Student: Which surface does this 71-residue minibinder cover on its target, the disulfide bond formation protein of Brevibacillus choshinensis?

Target: SSQDSKIVYVFSDSCGYCQTFRPTLETVLQEYPQTSVERLDIREERDLKEALRLGAEATPTIFVVRDGTVMDKLEGDVAEAVLRSFFQKKS

Starting binder: KKEFIKKLVEKIANGEDTKELLELSEEEMEEFVEDAVEYIKENLGEKKLKKRMGRLEITKAKWKLLKKEQQ

This is the structural model for those sequences.
């Protein structure tokens, strides 16, 4: 079910692209209010370890995770339309 | 030194292993990050620098974690 899937958002507040990307992400998330979002701040050791375990290689990165498995990944400060397409494809 | 920076910037951009960085002290790692930023700005431009900063941040954070685990 959709409750078994979540979005994992990997970020750093000192990352300029994350600062630009944050309002883009927040806008799109308003359109998907039922979506569970986990936020990983790579400045926190625990969050960094989890982000690396998922395969993060940059910030910002968005993962779709289902039952502990990475189903999809989107890297970079992408445009709103790209982000919407990404959310529409998750099953 | 310049060849080292170019090599590592390219490896970071491609997601390749950067074991070479583990030999660096904390001071040397800070210098590497500064040199990498300057290299990207001067040779690839500000647009590429903005695109690459997220990879540099992950690389530095991973380096710090691995250095801690070495001790």
């Amino acid at each position: 079910s959709s409750q078994d899937s979540k979005i994992v958002y990997v970020f750093s507040d000192s990352c300029g692209y994350c600062q630009t990307f944050r309002p883009t992400l927040e806008t799109v998330l308003q359109e998907y209010p039922q979506t569970s979002v986990e936020r990983l701040d790579i400045r926190e050791e625990r969050d960094l370890k989890e982000a690396l375990r998922l395969g993060a290689e940059a910030t910002p990165t968005i993962f779709v995770v289902r039952d502990g498995t990475v189903m999809d990944k989107l890297e970079g400060d992408v445009a709103e339309a790209v982000l919407r397409s990404f959310f529409q494809k998750k099953s | 030194k310049k060849e080292f920076i170019k090599k590592l910037v390219e490896k970071i951009a491609n997601g390749e292993d950067t074991k070479e960085l583990l030999e660096l002290s904390e001071e040397e790692m800070e210098e590497f990050v500064e040199d990498a930023v300057e290299y990207i700005k001067e040779n690839l431009g500000e647009k590429k620098l903005k695109k690459r900063m997220g990879r540099l941040e992950i690389t530095k954070a991973k380096w710090k974690l691995l250095k801690k685990e070495q001790q």

Tutor: The binder's fourth helix lies across target Cys15 and Tyr17 and a nonpolar patch around Ile42, Leu48 and Leu52, with acidic Glu45 and Glu75 nearby. The structures and every effect on binding are computed judgments about a predicted interface, not measurements.

Student: Call the best design so far the parent. Binder Ile58 touches target Ile42, Glu57, Ala58 and Thr59. How does Ile58Phe compare?

Tutor: It is predicted to slightly outperform the start, and becomes the parent. The ring leaves target Thr59 but reaches Leu48, Leu52 and Ala56, probably covering the nonpolar patch better.

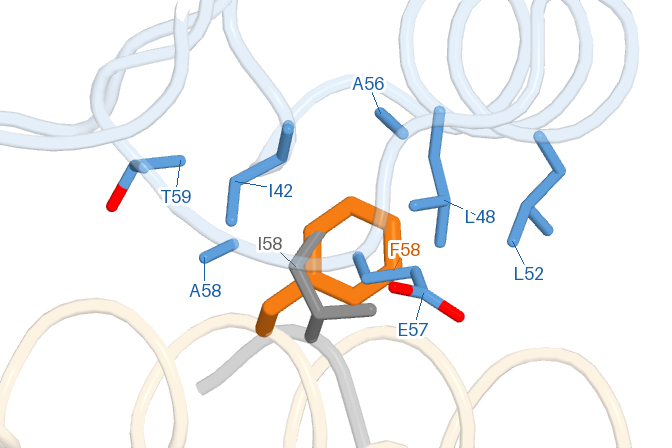
Ile58Phe, with the old side chain gray, the new one orange, and target residues including Ile42, Leu48 and Leu52 blue. Only one of the repeated predictions is pictured each time, with dashes for its possible hydrogen bonds; the description keeps to bonds found in a majority of the models.

Student: Would Phe58Leu, replacing that ring on the patch, bind less well?

Tutor: No, about as well in the prediction, so Phe58 stays. Leucine keeps target Ile42 and Ala56 through Ala58 but loses Leu48 and Leu52. Those contacts may be dispensable, or a new salt bridge from binder Glu69 to target Lys49 may compensate.

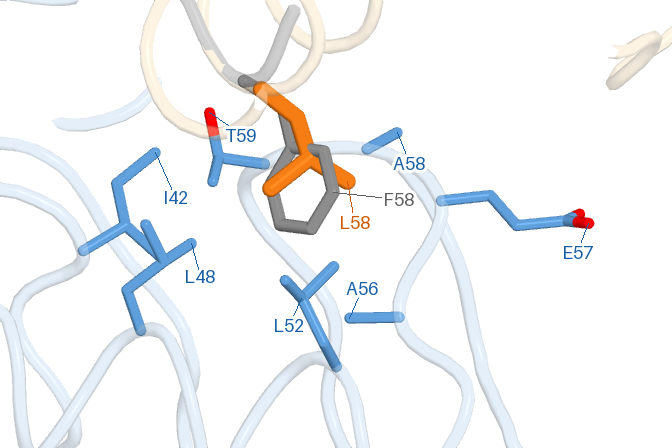
Phe58Leu among target Ile42, Leu48, Leu52 and Ala56.

Student: Binder Lys50 touches target Thr20, Met53 touches target Cys15 and Cys18, and Gly15 and Glu69 graze target Glu57 and Lys49, respectively. True or false: Gly15Asn + Lys50Tyr + Met53Ile + Glu69Trp weakens binding.

Tutor: True, as modelled. Tyr50 meets target Cys18, Gln19, Pro60 and Asp77, and Trp69 meets target Glu45 and Lys49, but Ile53 keeps only Cys18. Binder Arg55 loses its salt bridge to target Glu75, and binder Gly54's hydrogen bonding to target Thr59 shifts. Those disruptions may outweigh the added contacts.

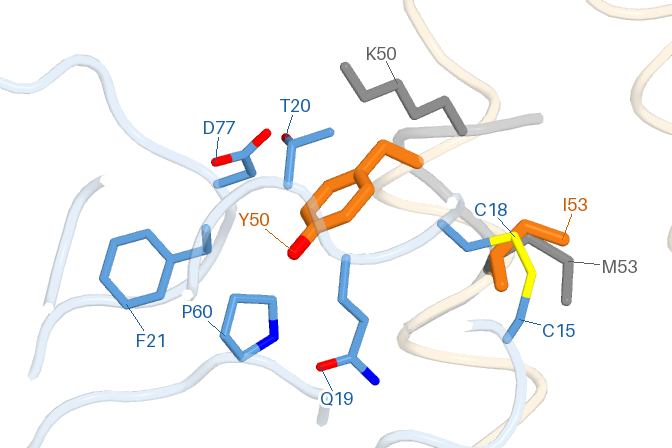
Lys50Tyr + Met53Ile near target Cys15, Cys18 and Thr20.

Student: Is Leu44Glu + Met53Ala + Lys62Val an upgrade? Binder Leu44 has no lasting contact, Met53 lies on the target's cysteines, and Lys62 on its Leu52.

Tutor: Yes, a slight predicted upgrade, and the new parent. Ala53 meets target Tyr17, Val62 brushes target Leu48 and Leu52, and Glu44 stays clear. Small, helix-friendly alanine may fit more easily, though no change is isolated.

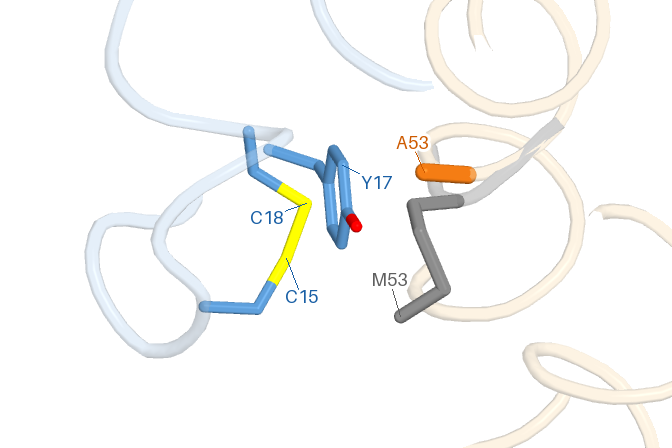
Met53Ala beside target Cys15, Tyr17 and Cys18.

Student: Binder Val37 grazes target Tyr17, Glu46 hydrogen-bonds to it, and Val62 brushes those leucines. Does Val37Leu + Glu46Met + Val62Arg damage binding?

Tutor: It doesn't; computed binding is stable, and the parent stays. Leu37 leaves Tyr17 and Met46 only skims it, while Arg62 rests on target Leu52 and binder Arg55 gains target Ala58. Losses and gains perhaps cancel.

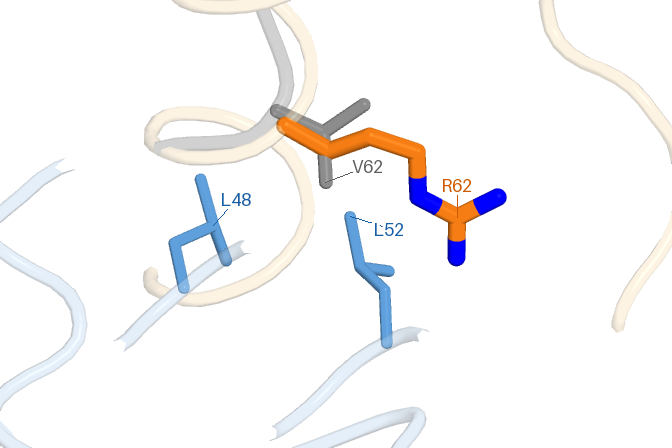
Val62Arg beside target Leu48 and Leu52.

Student: How does Glu10Lys + Arg55Lys compare? Binder Glu10 is off the interface, and Arg55 pairs with target Glu75.

Tutor: It is expected to match the parent, which is retained. Lys10 finds no partner, and Lys55 loses the salt bridge, just grazing target Glu57 and Ala58. That bridge seems expendable here, perhaps offset by binder Lys50 meeting target Tyr17.

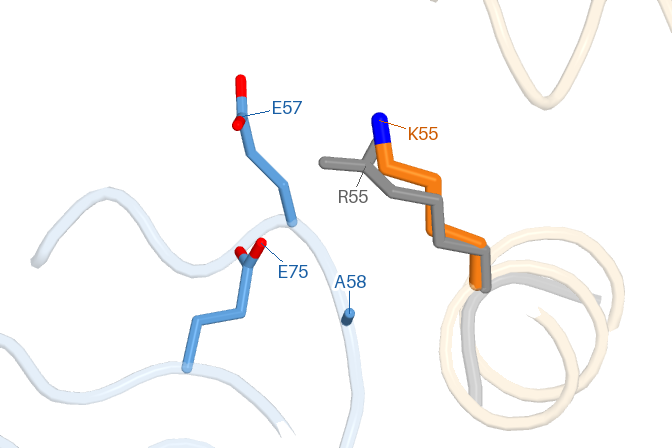
Arg55Lys near target Glu57, Ala58 and Glu75.

Student: Would Arg55His, replacing the same partner of Glu75, bind less well?

Tutor: No, predicted binding is similar, and Arg55 stays. Histidine touches target Ala58 and hydrogen-bonds to Glu75, plausibly standing in for the charge pair.

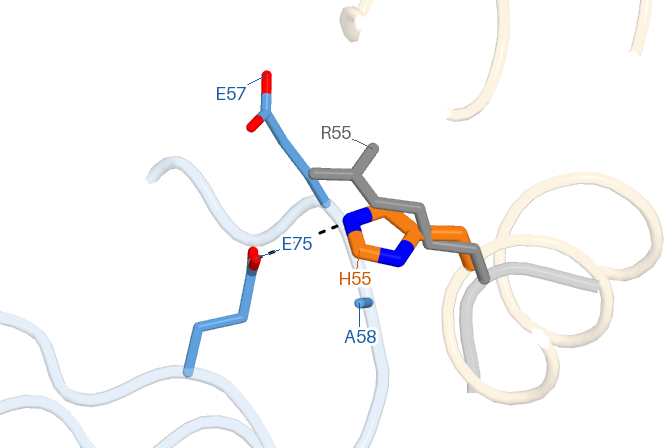
Arg55His near target Glu57, Ala58 and Glu75.

Student: True or false: Leu8Gln + Val37Met + Arg52Met + Leu66Gln weakens binding. Of these binder residues, only Val37 reaches the target, lightly, at Tyr17.

Tutor: False; modelled binding improves slightly, making this the parent. Met37 and binder Lys50 now both lean on Tyr17, while the other changed residues make no lasting contact. Methionine's longer reach may help, but the four changes share the result.

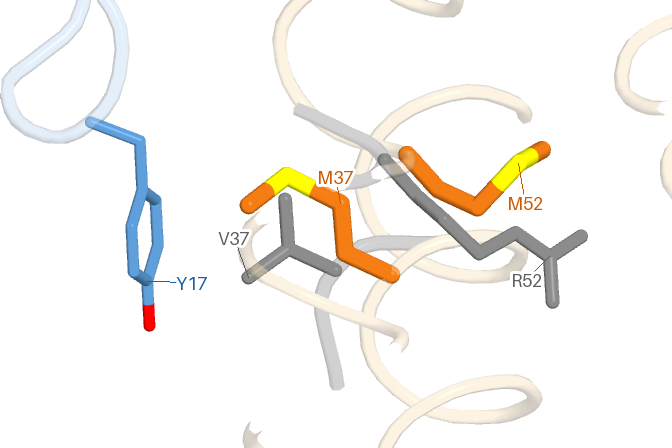
Val37Met + Arg52Met with target Tyr17.

Student: Is Gly15Arg + Val62Pro an upgrade? Gly15, in a binder loop, now has no steady partner, and Val62 sits against target Leu52.

Tutor: No, a large predicted downgrade. Arg15 forms salt bridges with target Glu57 and Glu75, but binder Arg55 loses Glu75, Met37 and Glu46 lose target Tyr17, and Pro62 merely grazes target Leu48. Proline lacks the backbone hydrogen a helix needs and may distort the binding helix, though Arg15 could also contribute.

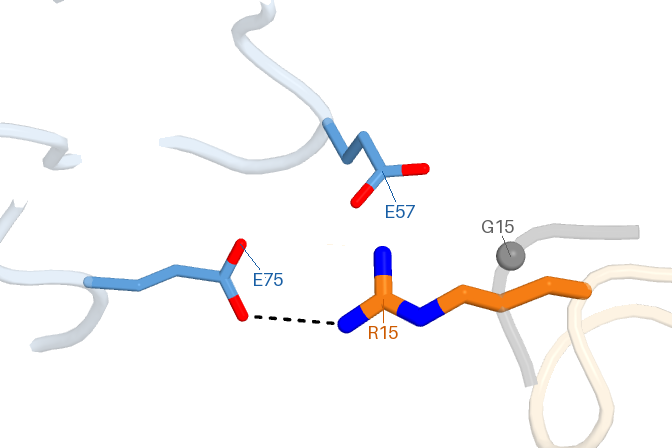
Gly15Arg with target Glu57 and Glu75.

Student: Does Gly15Tyr + Met37Val + Ala61Val damage binding? Binder Gly15 is free, Met37 touches target Tyr17, and Ala61 touches target Ile42 and Leu48.

Tutor: It does; predicted binding suffers. Tyr15 meets target Glu57 and Glu75, and Val61 keeps alanine's partners, but Val37 leaves Tyr17. Binder Arg55 loses its salt bridge, and Val62 loses target Leu52. Crowding at 15 or 61, or the shorter reach at 37, could be responsible.

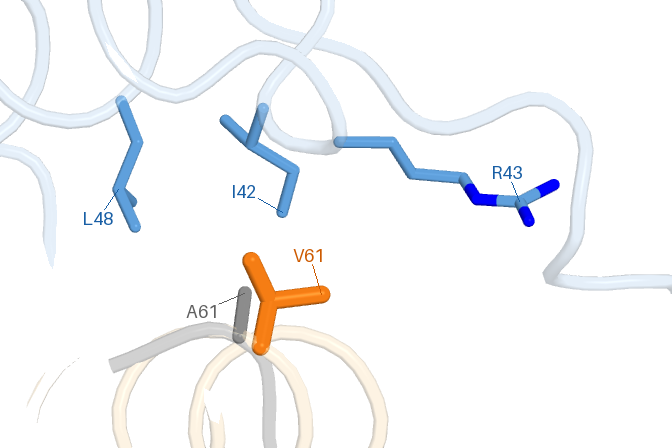
Ala61Val beside target Ile42, Arg43 and Leu48.

Student: Binder Arg55 currently touches target Ala58 and pairs with Glu75. How does Arg55Lys alone compare?

Tutor: It probably matches the parent, by the prediction, and isn't kept. Lysine only brushes target Glu57 and Ala58, again suggesting that the bridge is not essential.

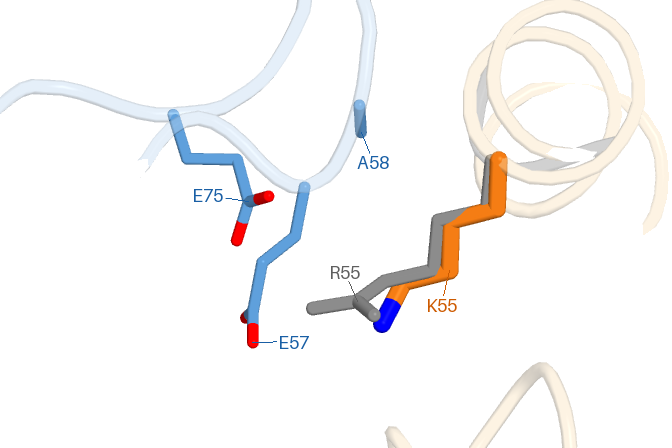
Arg55Lys beside target Glu57, Ala58 and Glu75.

Student: Would Glu10Lys + Arg55Lys bind less well than this parent, where Arg55 has those contacts and Glu10 has none?

Tutor: No, it is predicted to bind slightly better, and becomes the parent. Here Lys55 does pair with target Glu75. Since Arg55Lys alone is neutral, Lys10 seems to contribute, yet it has no target contact to explain why. The pair is neutral on the earlier parent, so this small benefit may depend on context.

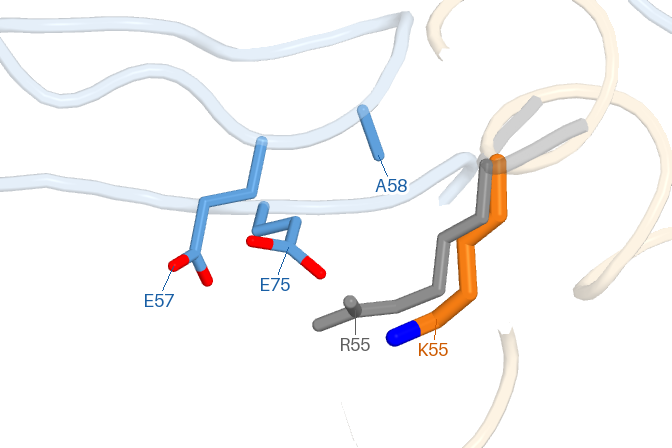
Arg55Lys with target Glu57, Ala58 and Glu75.

Student: Binder Leu49 and Ala53 rest on target Tyr17; binder Glu57 hydrogen-bonds to target Ser12 and Ser14 and touches Cys18. True or false: Leu49Lys + Ala53Met + Glu57Gln weakens binding.

Tutor: True, in the prediction. Met53 keeps Tyr17, but Lys49 scarcely reaches it, and binder Met37 and Glu46 lose it. Gln57 bonds to target Ser14 and touches Cys15 but drops Ser12, and binder Lys55's bridge goes. Loosening around both the tyrosine and the serines is a plausible cause.

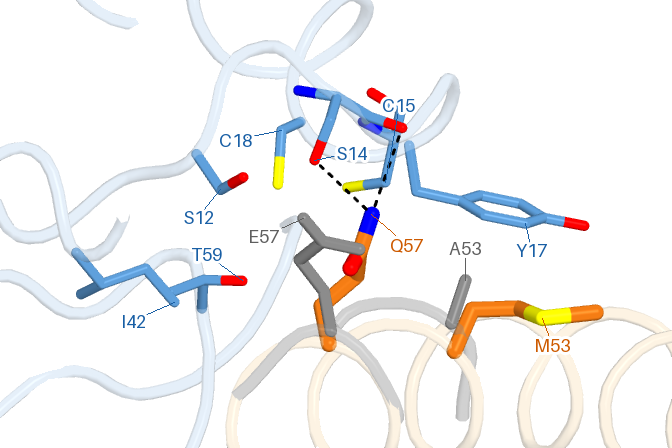
Ala53Met + Glu57Gln near target Ser12, Ser14, Cys15 and Tyr17.

Student: Is Ala53Tyr + Lys55Tyr an upgrade? The old residues meet target Tyr17 and Glu75, respectively.

Tutor: No, a computed downgrade. Tyr53 bonds to target Ser14's backbone and touches Cys15 and Tyr17; Tyr55 bonds to target Glu75 and touches Glu57 and Ala58. However, binder Met37, Glu46 and Leu49 all lose Tyr17, suggesting that the added bulk displaces them.

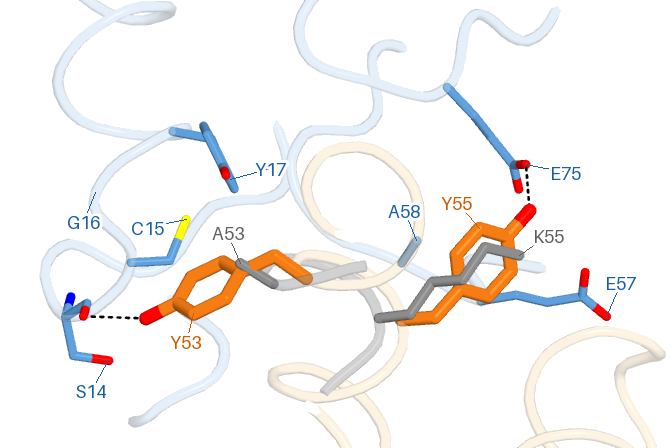
Ala53Tyr + Lys55Tyr near target Ser14, Tyr17 and Glu75.

Student: Does Glu3Ala + Gly15Pro + Glu23Gly damage binding? None of the old residues holds a target contact.

Tutor: It does; modelled binding suffers. Only Pro15 reaches the target, faintly, at Glu57, so contacts don't explain it. A stiffened loop, or glycine in the second helix, might unsettle the binder's fold.

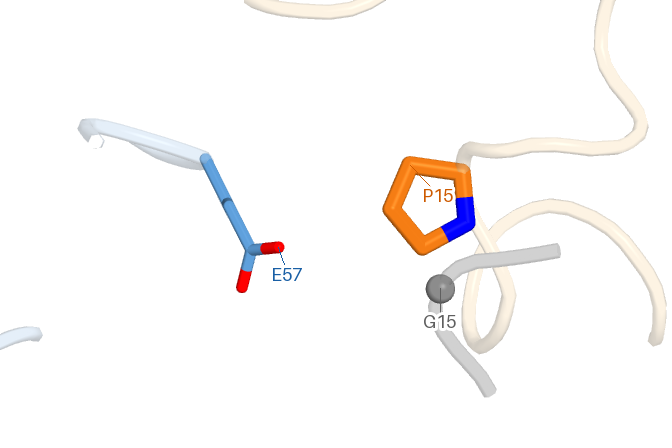
Gly15Pro near target Glu57.

Student: Which variant comes out best overall?

Tutor: The parent combining Leu8Gln + Glu10Lys + Val37Met + Leu44Glu + Arg52Met + Met53Ala + Arg55Lys + Ile58Phe + Lys62Val + Leu66Gln. Its slight gains add up to far better predicted binding than the start, with moderate confidence in the interface.

Its sequence: KKEFIKKQVKKIANGEDTKELLELSEEEMEEFVEDAMEYIKENEGEKKLKKMAGKLEFTKAVWKLQKKEQQ

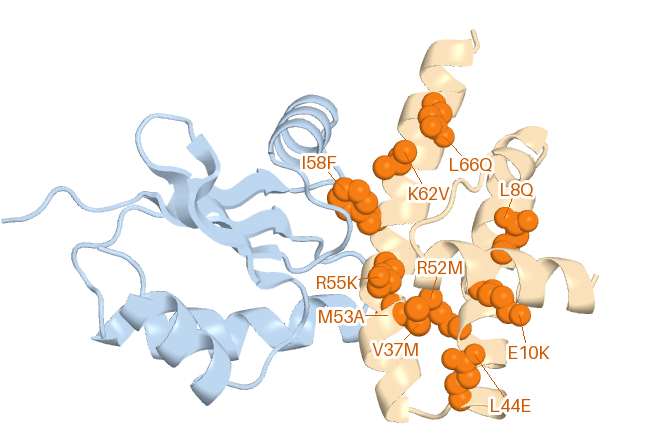
The final complex, target pale blue and binder pale orange, with side chains that differ from the start as orange spheres.

Student: What does this target want from a binder?

Tutor: The predictions favor an intact helix presenting a large nonpolar residue at 58, phenylalanine or leucine, to the patch around target Ile42, with binder Ala61, Val62 and Leu65 extending the cover. They favor surrounding target Tyr17 with binder Met37, Glu46, Leu49, Lys50 and a small Ala53.

Polar links complete the modelled interface: binder Glu57 to the target's serines, Gly54's backbone to target Thr59, and Lys68 to target Glu45. Position 55, facing target Glu75, accepts lysine, arginine or histidine.

The predictions disfavor variants with proline in the binding helix, tyrosines at 53 and 55, or a replacement for binder Gly15, although all of these come alongside other changes. New contacts seem to help little when they displace existing ones.